# Interface mutations in a nanobody designed against a bacterial RNA ligase domain-containing protein

The target is a bacterial RNA ligase domain-containing protein, and the sequence used here may represent a single domain. The site consists of β-strands and adjoining loops that present both aliphatic and charged side chains.

Target sequence: MVFNRKIVEQYLAIVGDENPIHEYIVPGQLIVEKVFSMMDDQWASYKVKYVQTTDINELIDFEVVENERIIVSNKVNGVKLVIIRN

Starting nanobody (VHH, 125 residues): QVQLVESGGGSVQAGGSLRLSCAASGTILSLNGVGWFRQAPGKEREGVAALLPAADLTYYADSVKGRFTVSLDNAKNTVYLQMNSLKPEDTALYYCAASKRYNKEKLLPENYEYWGQGTQVTVSA

Co-folded model of the target and the binder:
């Protein structure tokens, strides 16, 4: 999955976030929402561990592990965030 | 530029225990995958145990499950392999390895870019 500038700008307008860092950096909440939108099972309770930032246009993917963790990563530079089921 | 130094190898009798240590330079152990691998004479290098610290997940080869435990000390930037109930078949040169990349297969040597020089473990009958 990839988040281009248009997608990020649309999200920022909806949530009312004017932080200028998101000119270059994908909001972590947007990534989490996209991951759950791509899943058949959405978790009612979870927490997110942020490991490193994700750039606009960066190619990322996710892996669900034992239905208890979702690992979002870039193949080249590693883990971006981890979603942990409560 | 990740440097890995293994220690704790030695000779023990079957049924004994050893604890291997892997000290790393930098912060790779806190962010990226770390694995223990072993190679016996005349055999290919094989995955033993791996740790994904960011997700708090561990992975084990079937041959060591229940006997070996991998763990991380973030303060010391060190990964441990506790080896209990050792068997002669565990005799090998043990390597610590680390990766900056993400791969689903955690016990494949080709998925790791950084390697220590190894520490010998010898288990006598």
């Amino acid at each position: 999955m990839v988040f281009n500038r248009k997608i990020v700008e649309q999200y920022l307008a909806i949530v009312g976030d004017e932080n200028p860092i998101h000119e270059y950096i994908v909001p972590g909440q947007l990534i989490v929402e996209k991951v759950f939108s791509m899943m058949d099972d959405q978790w009612a309770s979870y927490k997110v561990k942020y490991v490193q930032t994700t750039d606009i246009n960066e190619l990322i993917d996710f892996e669900v592990v034992e239905n208890e963790r979702i690992i979002v990563s870039n193949k080249v530079n590693g883990v971006k965030l981890v979603i942990i089921r409560n | 530029q990740v440097q890995l130094v293994e220690s704790g190898g030695g000779s023990v009798q079957a049924g004994g225990s050893l604890r291997l240590s892997c000290a790393a330079s930098g912060t790779i152990l806190s962010l990226n995958g770390v694995g223990w691998f072993r190679q016996a004479p005349g055999k290919e290098r094989e995955g033993v145990a791996a740790l994904l610290p960011a997700a708090d997940l561990t992975y084990y080869a079937d041959s060591v499950k229940g006997r070996f435990t991998v763990s991380l000390d973030n303060a010391k930037n060190t990964v441990y392999l506790q080896m209990n109930s050792l068997k002669p078949e565990d005799t090998a040169l043990y390597y610590c390895a680390a990766s900056k990349r993400y791969n689903k297969e955690k016990l494949l040597p080709e998925n790791y870019e950084y390697w220590g020089q190894g520490t010998q473990v010898t288990v006598s009958a």

All structures and binding outcomes are computational estimates, and none has been measured. Numbering is sequential along each chain and follows no antibody scheme.

In the starting model, binder CDR2 residues L52, A54, A55 and L57 lie against target V65, R69, I71, V79 and V82. From CDR3, binder R101 touches target V76, while Y102 and K104 reach target E63. Each trial mutates the current lead, the best design up to that point, and is compared with it.

## CDR2 and its flanking loops

Trial 1 combines L31E in CDR1 with P53A in CDR2, and the pair is predicted to be harmless. Binder L31 only grazes target V51, and the glutamate finds no steady partner. Position 53 brushes target K49 as either proline or alanine, while binder L52 gains packing on target V79. Both mutated positions appear peripheral in this pose. With no clear gain, the starting design remains the current lead.

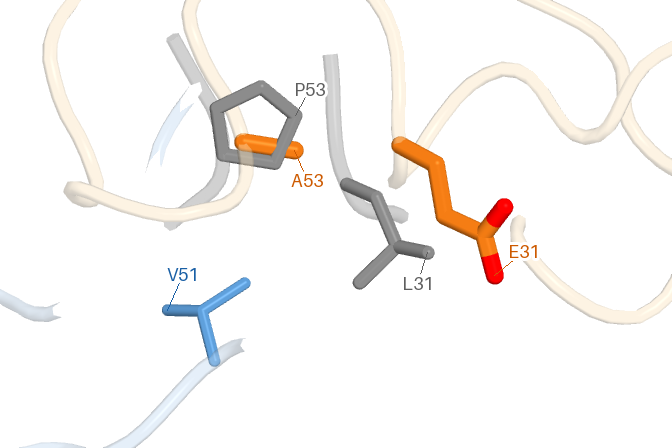
L31E and P53A are shown with target V51, with old side chains in gray, new ones in orange and target residues in blue. These views use one predicted model apiece and draw its polar contacts as dashes; a bond that most other predictions lack is treated as absent in the text.

In trial 2, A54W in CDR2 and K104R in CDR3 make the modelled interaction much weaker. In the current lead, binder A54 rests on target V79 and hydrogen-bonds through its backbone to target K49, while binder K104 lies against target E63. The variant cannot be placed reliably on the target. Tryptophan may be too large for the alanine's space, but the two effects are not separated here, and neither mutation is kept.

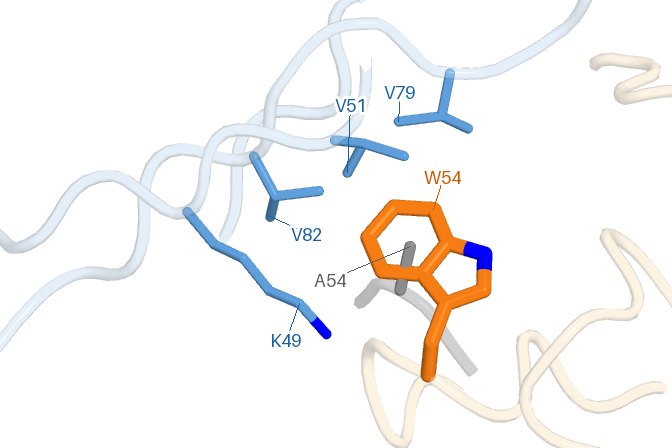
A54W is shown among target K49, V51, V79 and V82.

Trial 3 tests L57E in CDR2, which is predicted to be very harmful. The leucine sits against target V65 and R69, and with glutamate the binder has no well-defined pose. Although a nearby arginine might seem to invite an acid, this spot probably needs nonpolar contact with the valine and the arginine's aliphatic stem. Leucine stays.

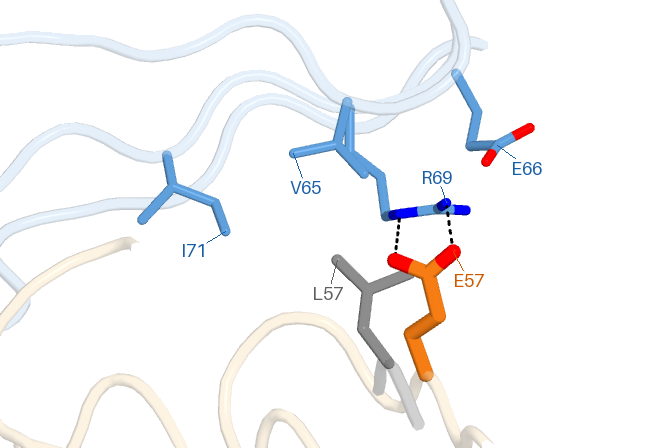
L57E is shown with target V65, E66, R69 and I71.

With A54G, in trial 4, the modelled interaction gets far weaker. Glycine removes the methyl group beside target V79, and no dependable binding mode emerges. Lost packing and a more flexible loop are both plausible causes, and alanine is retained.

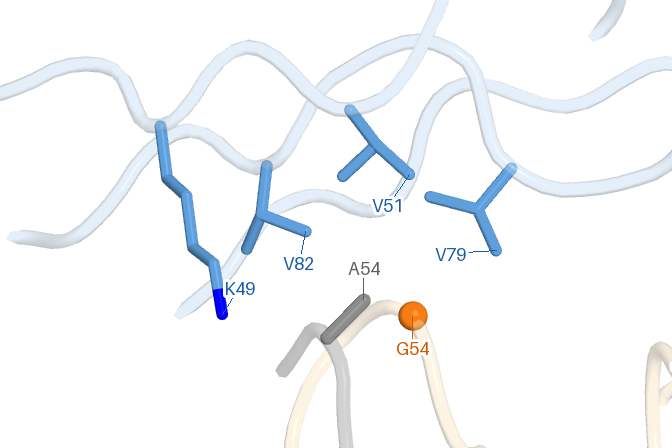
A54G appears beside target K49, V51, V79 and V82.

## CDR3 and the acidic strand

Trial 5 introduces Y102K in CDR3 and is predicted to be helpful. The tyrosine hydrogen-bonds to target E63, lies on target I71, S73 and V79, and pairs its backbone with that of target K75. The lysine instead forms a salt bridge with target D61, hydrogen-bonds to the backbone of target F62 and rests against E63. A long, positively charged side chain appears well matched to this acidic strand.

The pose also shifts. Binder S30 gains a backbone-to-backbone hydrogen bond with target V79, binder Y59 gains a hydrogen bond to target E66, and binder A55 now packs against target R69. Packing is lost between binder A54, A55 and K104 and target V79, V82 and E63, respectively. The benefit may therefore reflect the whole rearrangement. The Y102K variant becomes the current lead.

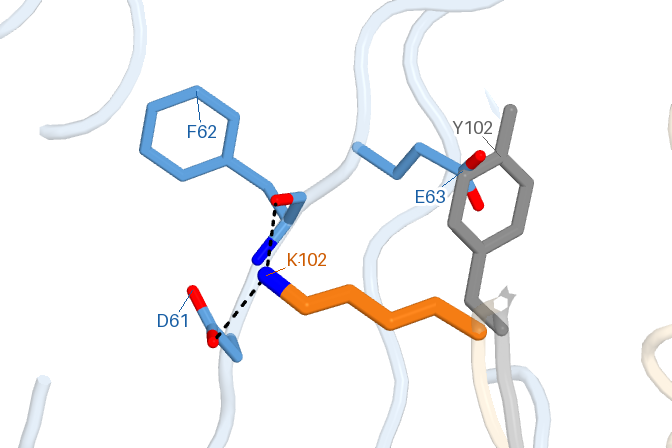
Y102K is shown with target D61, F62 and E63, with the old binder laid onto the new pose.

In trial 6, K104R alone is predicted to be severely harmful. Binder K104 now only skims target E63, yet the arginine variant has no reliable placement despite keeping the charge. The contacts do not explain so large an effect. Lysine is retained.

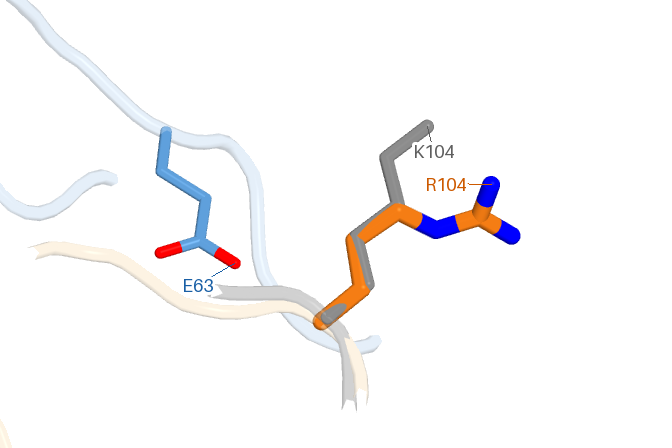
K104R is shown near target E63, with the variant laid onto the earlier design's pose.

## CDR1, CDR2 and the central strand face

Trial 7 pairs L31V and N32V in CDR1, and the modelled interaction weakens sharply. Binder L31 lightly touches target V79, and N32 has glancing contact with target E63, I71, S73 and V79. The double mutant yields no credible pose and is dropped. Adjacent β-branched residues might distort the loop, but these faint contacts do not establish a cause.

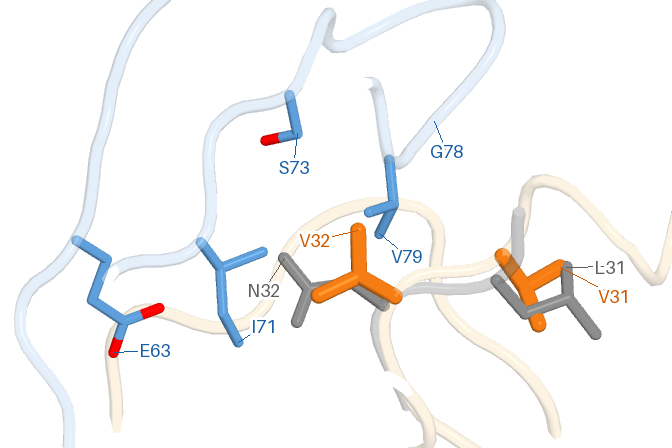
L31V and N32V are overlaid on the earlier pose with target E63, I71, S73, G78 and V79.

The CDR2 mutations of trial 8, L57D and Y59N, are together predicted to be very harmful. Aspartate puts a short, charged group where leucine meets target V65 and R69, and asparagine is probably too short to reproduce the tyrosine's hydrogen bond to target E66. Either could account for the poorly defined complex, and neither is carried forward.

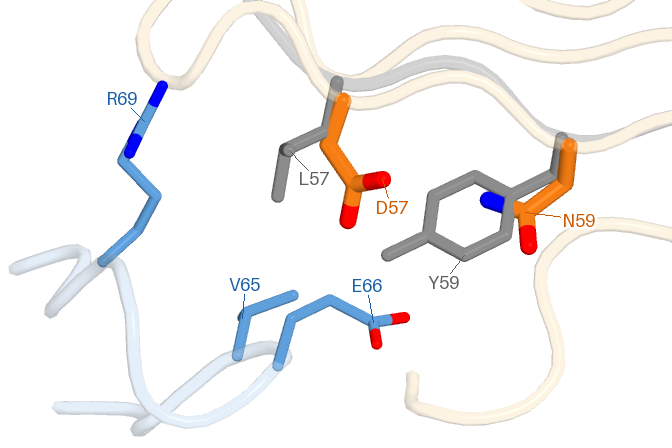
L57D and Y59N are overlaid on the earlier pose with target V65, E66 and R69.

Trial 9 makes the single mutation Y59R, and the modelled interaction becomes much weaker. Arginine could in principle replace the hydrogen bond to target E66 with a salt bridge, but the model finds no trustworthy arrangement. The shape and rigidity of tyrosine may matter more here than complementary charge. Binder Y59 stays.

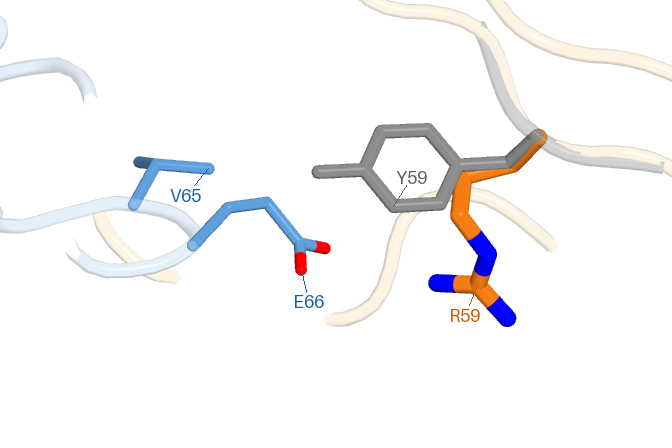
Y59R is overlaid on the earlier pose beside target V65 and E66.

L57V, in trial 10, leaves the modelled interaction essentially unchanged. Valine keeps the packing on target V65 but not on target R69. Binder L52 gains contact with V65, and binder Y59 loses its hydrogen bond to target E66. Set beside the acidic substitutions, this suggests that nonpolar character matters more than exact length at position 57. The current lead keeps leucine.

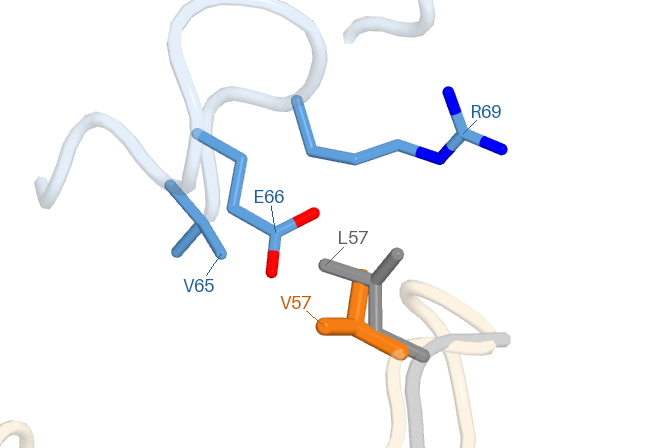
L57V is shown with target V65, E66 and R69.

Trial 11 combines A55D in CDR2 with R101D in CDR3 and is predicted to be highly harmful. Binder A55 nestles against target R69 and I71, with a backbone hydrogen bond to R69, while binder R101 leans on target K75. Both aspartates are introduced near basic residues, yet the variant cannot be positioned with confidence and is discarded. Burying a carboxylate beside I71 may be costly, although the trial isolates neither mutation.

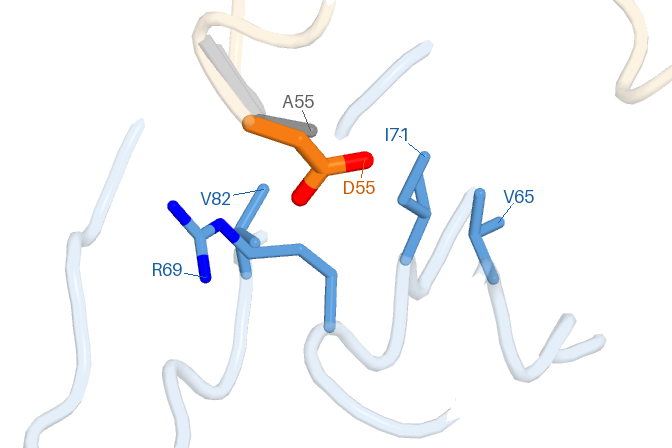
A55D is overlaid on the earlier pose with target V65, R69, I71 and V82.

In trial 12, L29W in CDR1 makes the modelled interaction weaker. Leucine makes only marginal contact with target K49, V51 and V79, whereas tryptophan packs against target K49, V51 and V82. Binder A55, however, loses its packing on target R69. Added bulk at the rim may disturb the seating of CDR2, and the mutation is not kept.

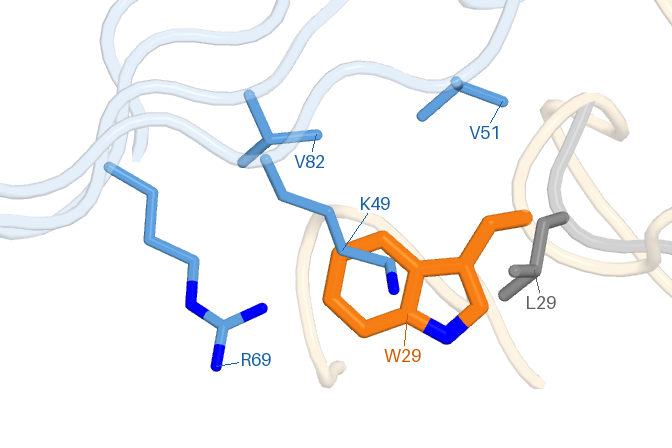
L29W is shown with target K49, V51, R69 and V82.

## CDR3 and the target's N74–V79 loop

Trial 13 introduces K100I and R101Y in CDR3, and the modelled interaction gets much stronger. Binder K100 hydrogen-bonds to the backbone of target V76 and lies against target N77 and G78, whereas I100 only brushes this region. At position 101, the arginine's contact with target K75 gives way to tyrosine packing across target D61, S73, N74 and K75. Binder N32 also gains packing on target I71, and the backbone of binder N103 gains a hydrogen bond to target E63.

The broad aromatic contact is a plausible source of the gain, but the credit belongs to the pair because neither mutation is tested alone. Both join Y102K in the current lead.

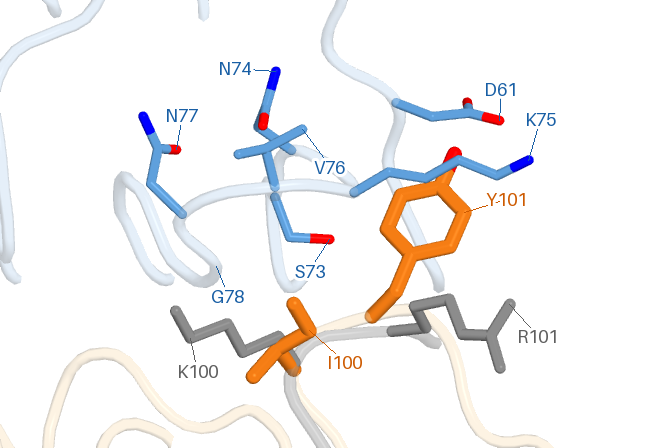
K100I and R101Y are shown with target D61 and the segment from S73 to G78.

## The CDR2 turn

Trial 14, P53T with L57E, is predicted to be very harmful. Binder P53 scarcely touches target K49, while L57 still rests on target V65 and R69. The variant lacks a reliable pose and is dropped. Given trial 3, the glutamate could be sufficient to explain this, so the effect of threonine remains unknown.

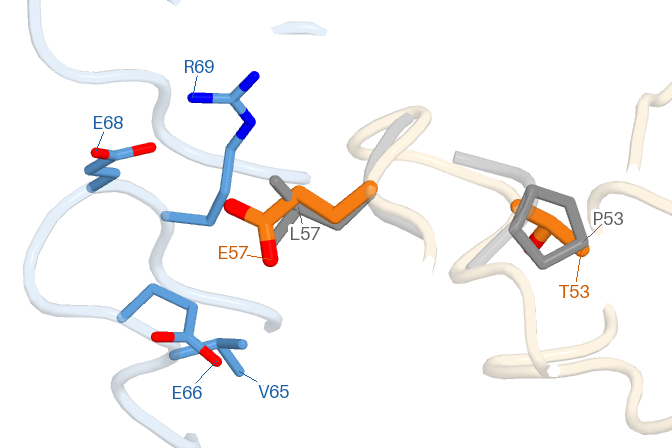
P53T and L57E are overlaid on the earlier pose with target V65, E66, E68 and R69.

With A55Q, in trial 15, the modelled interaction is far weaker. Alanine fits against target R69 and I71 while its backbone hydrogen-bonds to R69, and the glutamine variant gives no convincing complex. Together with the A55D variant, this suggests little tolerance for a larger, polar side chain. Alanine stays.

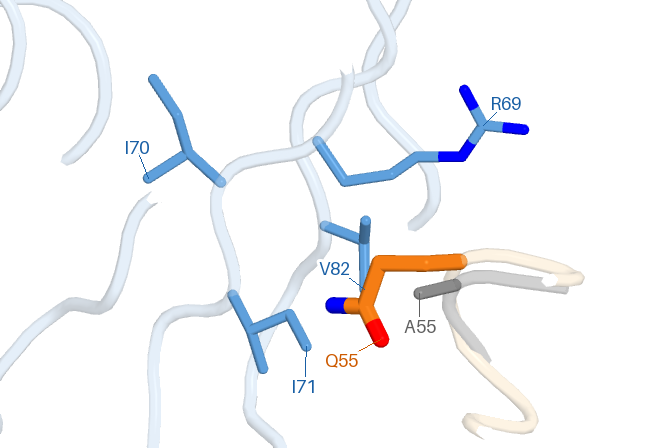
A55Q is overlaid on the earlier pose with target R69, I70, I71 and V82.

Trial 16 pairs P53E with A54W, a combination predicted to be severely harmful. Binder P53 grazes target K49, and A54 now only skims target K49, V51, V79 and V82. The variant's placement is uncertain, and neither mutation is kept. Tryptophan may again be too bulky, or losing proline may loosen the turn.

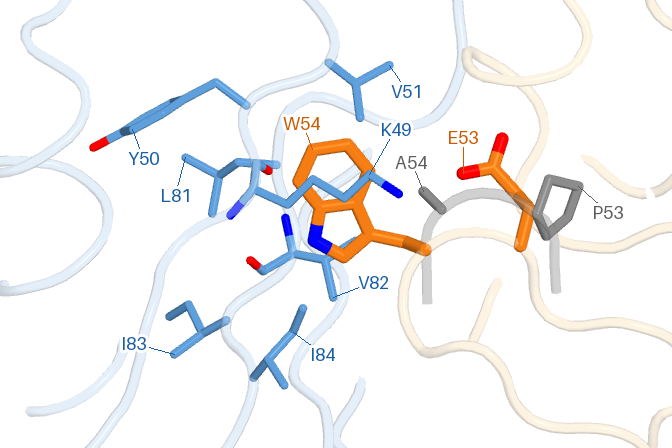
P53E and A54W are overlaid on the earlier pose with target K49 to V51 and L81 to I84.

## The complete interface

The best design carries K100I, R101Y and Y102K. Its modelled interaction is much stronger than that of the starting design, and its interface is predicted with confidence.

Final sequence: QVQLVESGGGSVQAGGSLRLSCAASGTILSLNGVGWFRQAPGKEREGVAALLPAADLTYYADSVKGRFTVSLDNAKNTVYLQMNSLKPEDTALYYCAASIYKNKEKLLPENYEYWGQGTQVTVSA

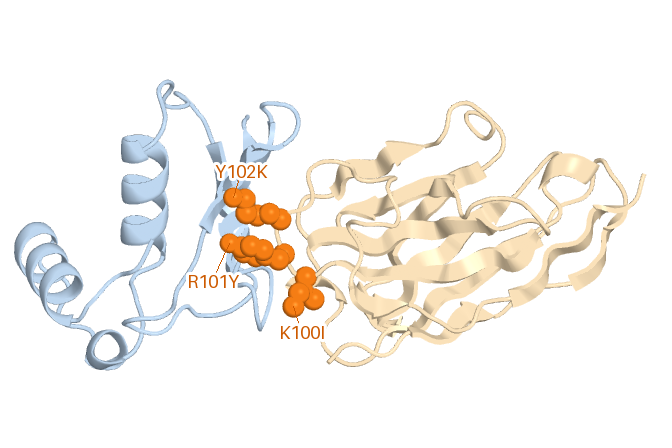
The final complex is shown with the target in pale blue, the binder in pale orange and the side chains that differ from the start as orange spheres.

In CDR3, the predictions favor lysine at position 102, paired with target D61, and tyrosine at 101, spread over target D61 and S73 to K75. That tyrosine is tested only alongside isoleucine at 100. Target E63 is engaged by the backbone of binder N103 and by a salt bridge from binder K106.

In CDR2, they favor alanine at 54 and 55, an aliphatic residue such as leucine or valine at 57 against target V65, and tyrosine at 59 facing target E66. In CDR1, the backbone of binder S30 pairs with target V79, and binder N32 rests on target I71.

The predictions disfavor acids at binder position 57, larger polar residues at 55, glycine at 54, tryptophan at 29 and arginine at 59 or 104. Variants containing tryptophan at 54, or valines at both 31 and 32, also fare poorly, although those mutations are never isolated. Overall, the models favor lysines facing the target's acidic strand and compact, nonpolar side chains over its aliphatic patch, even where a charged target residue lies nearby.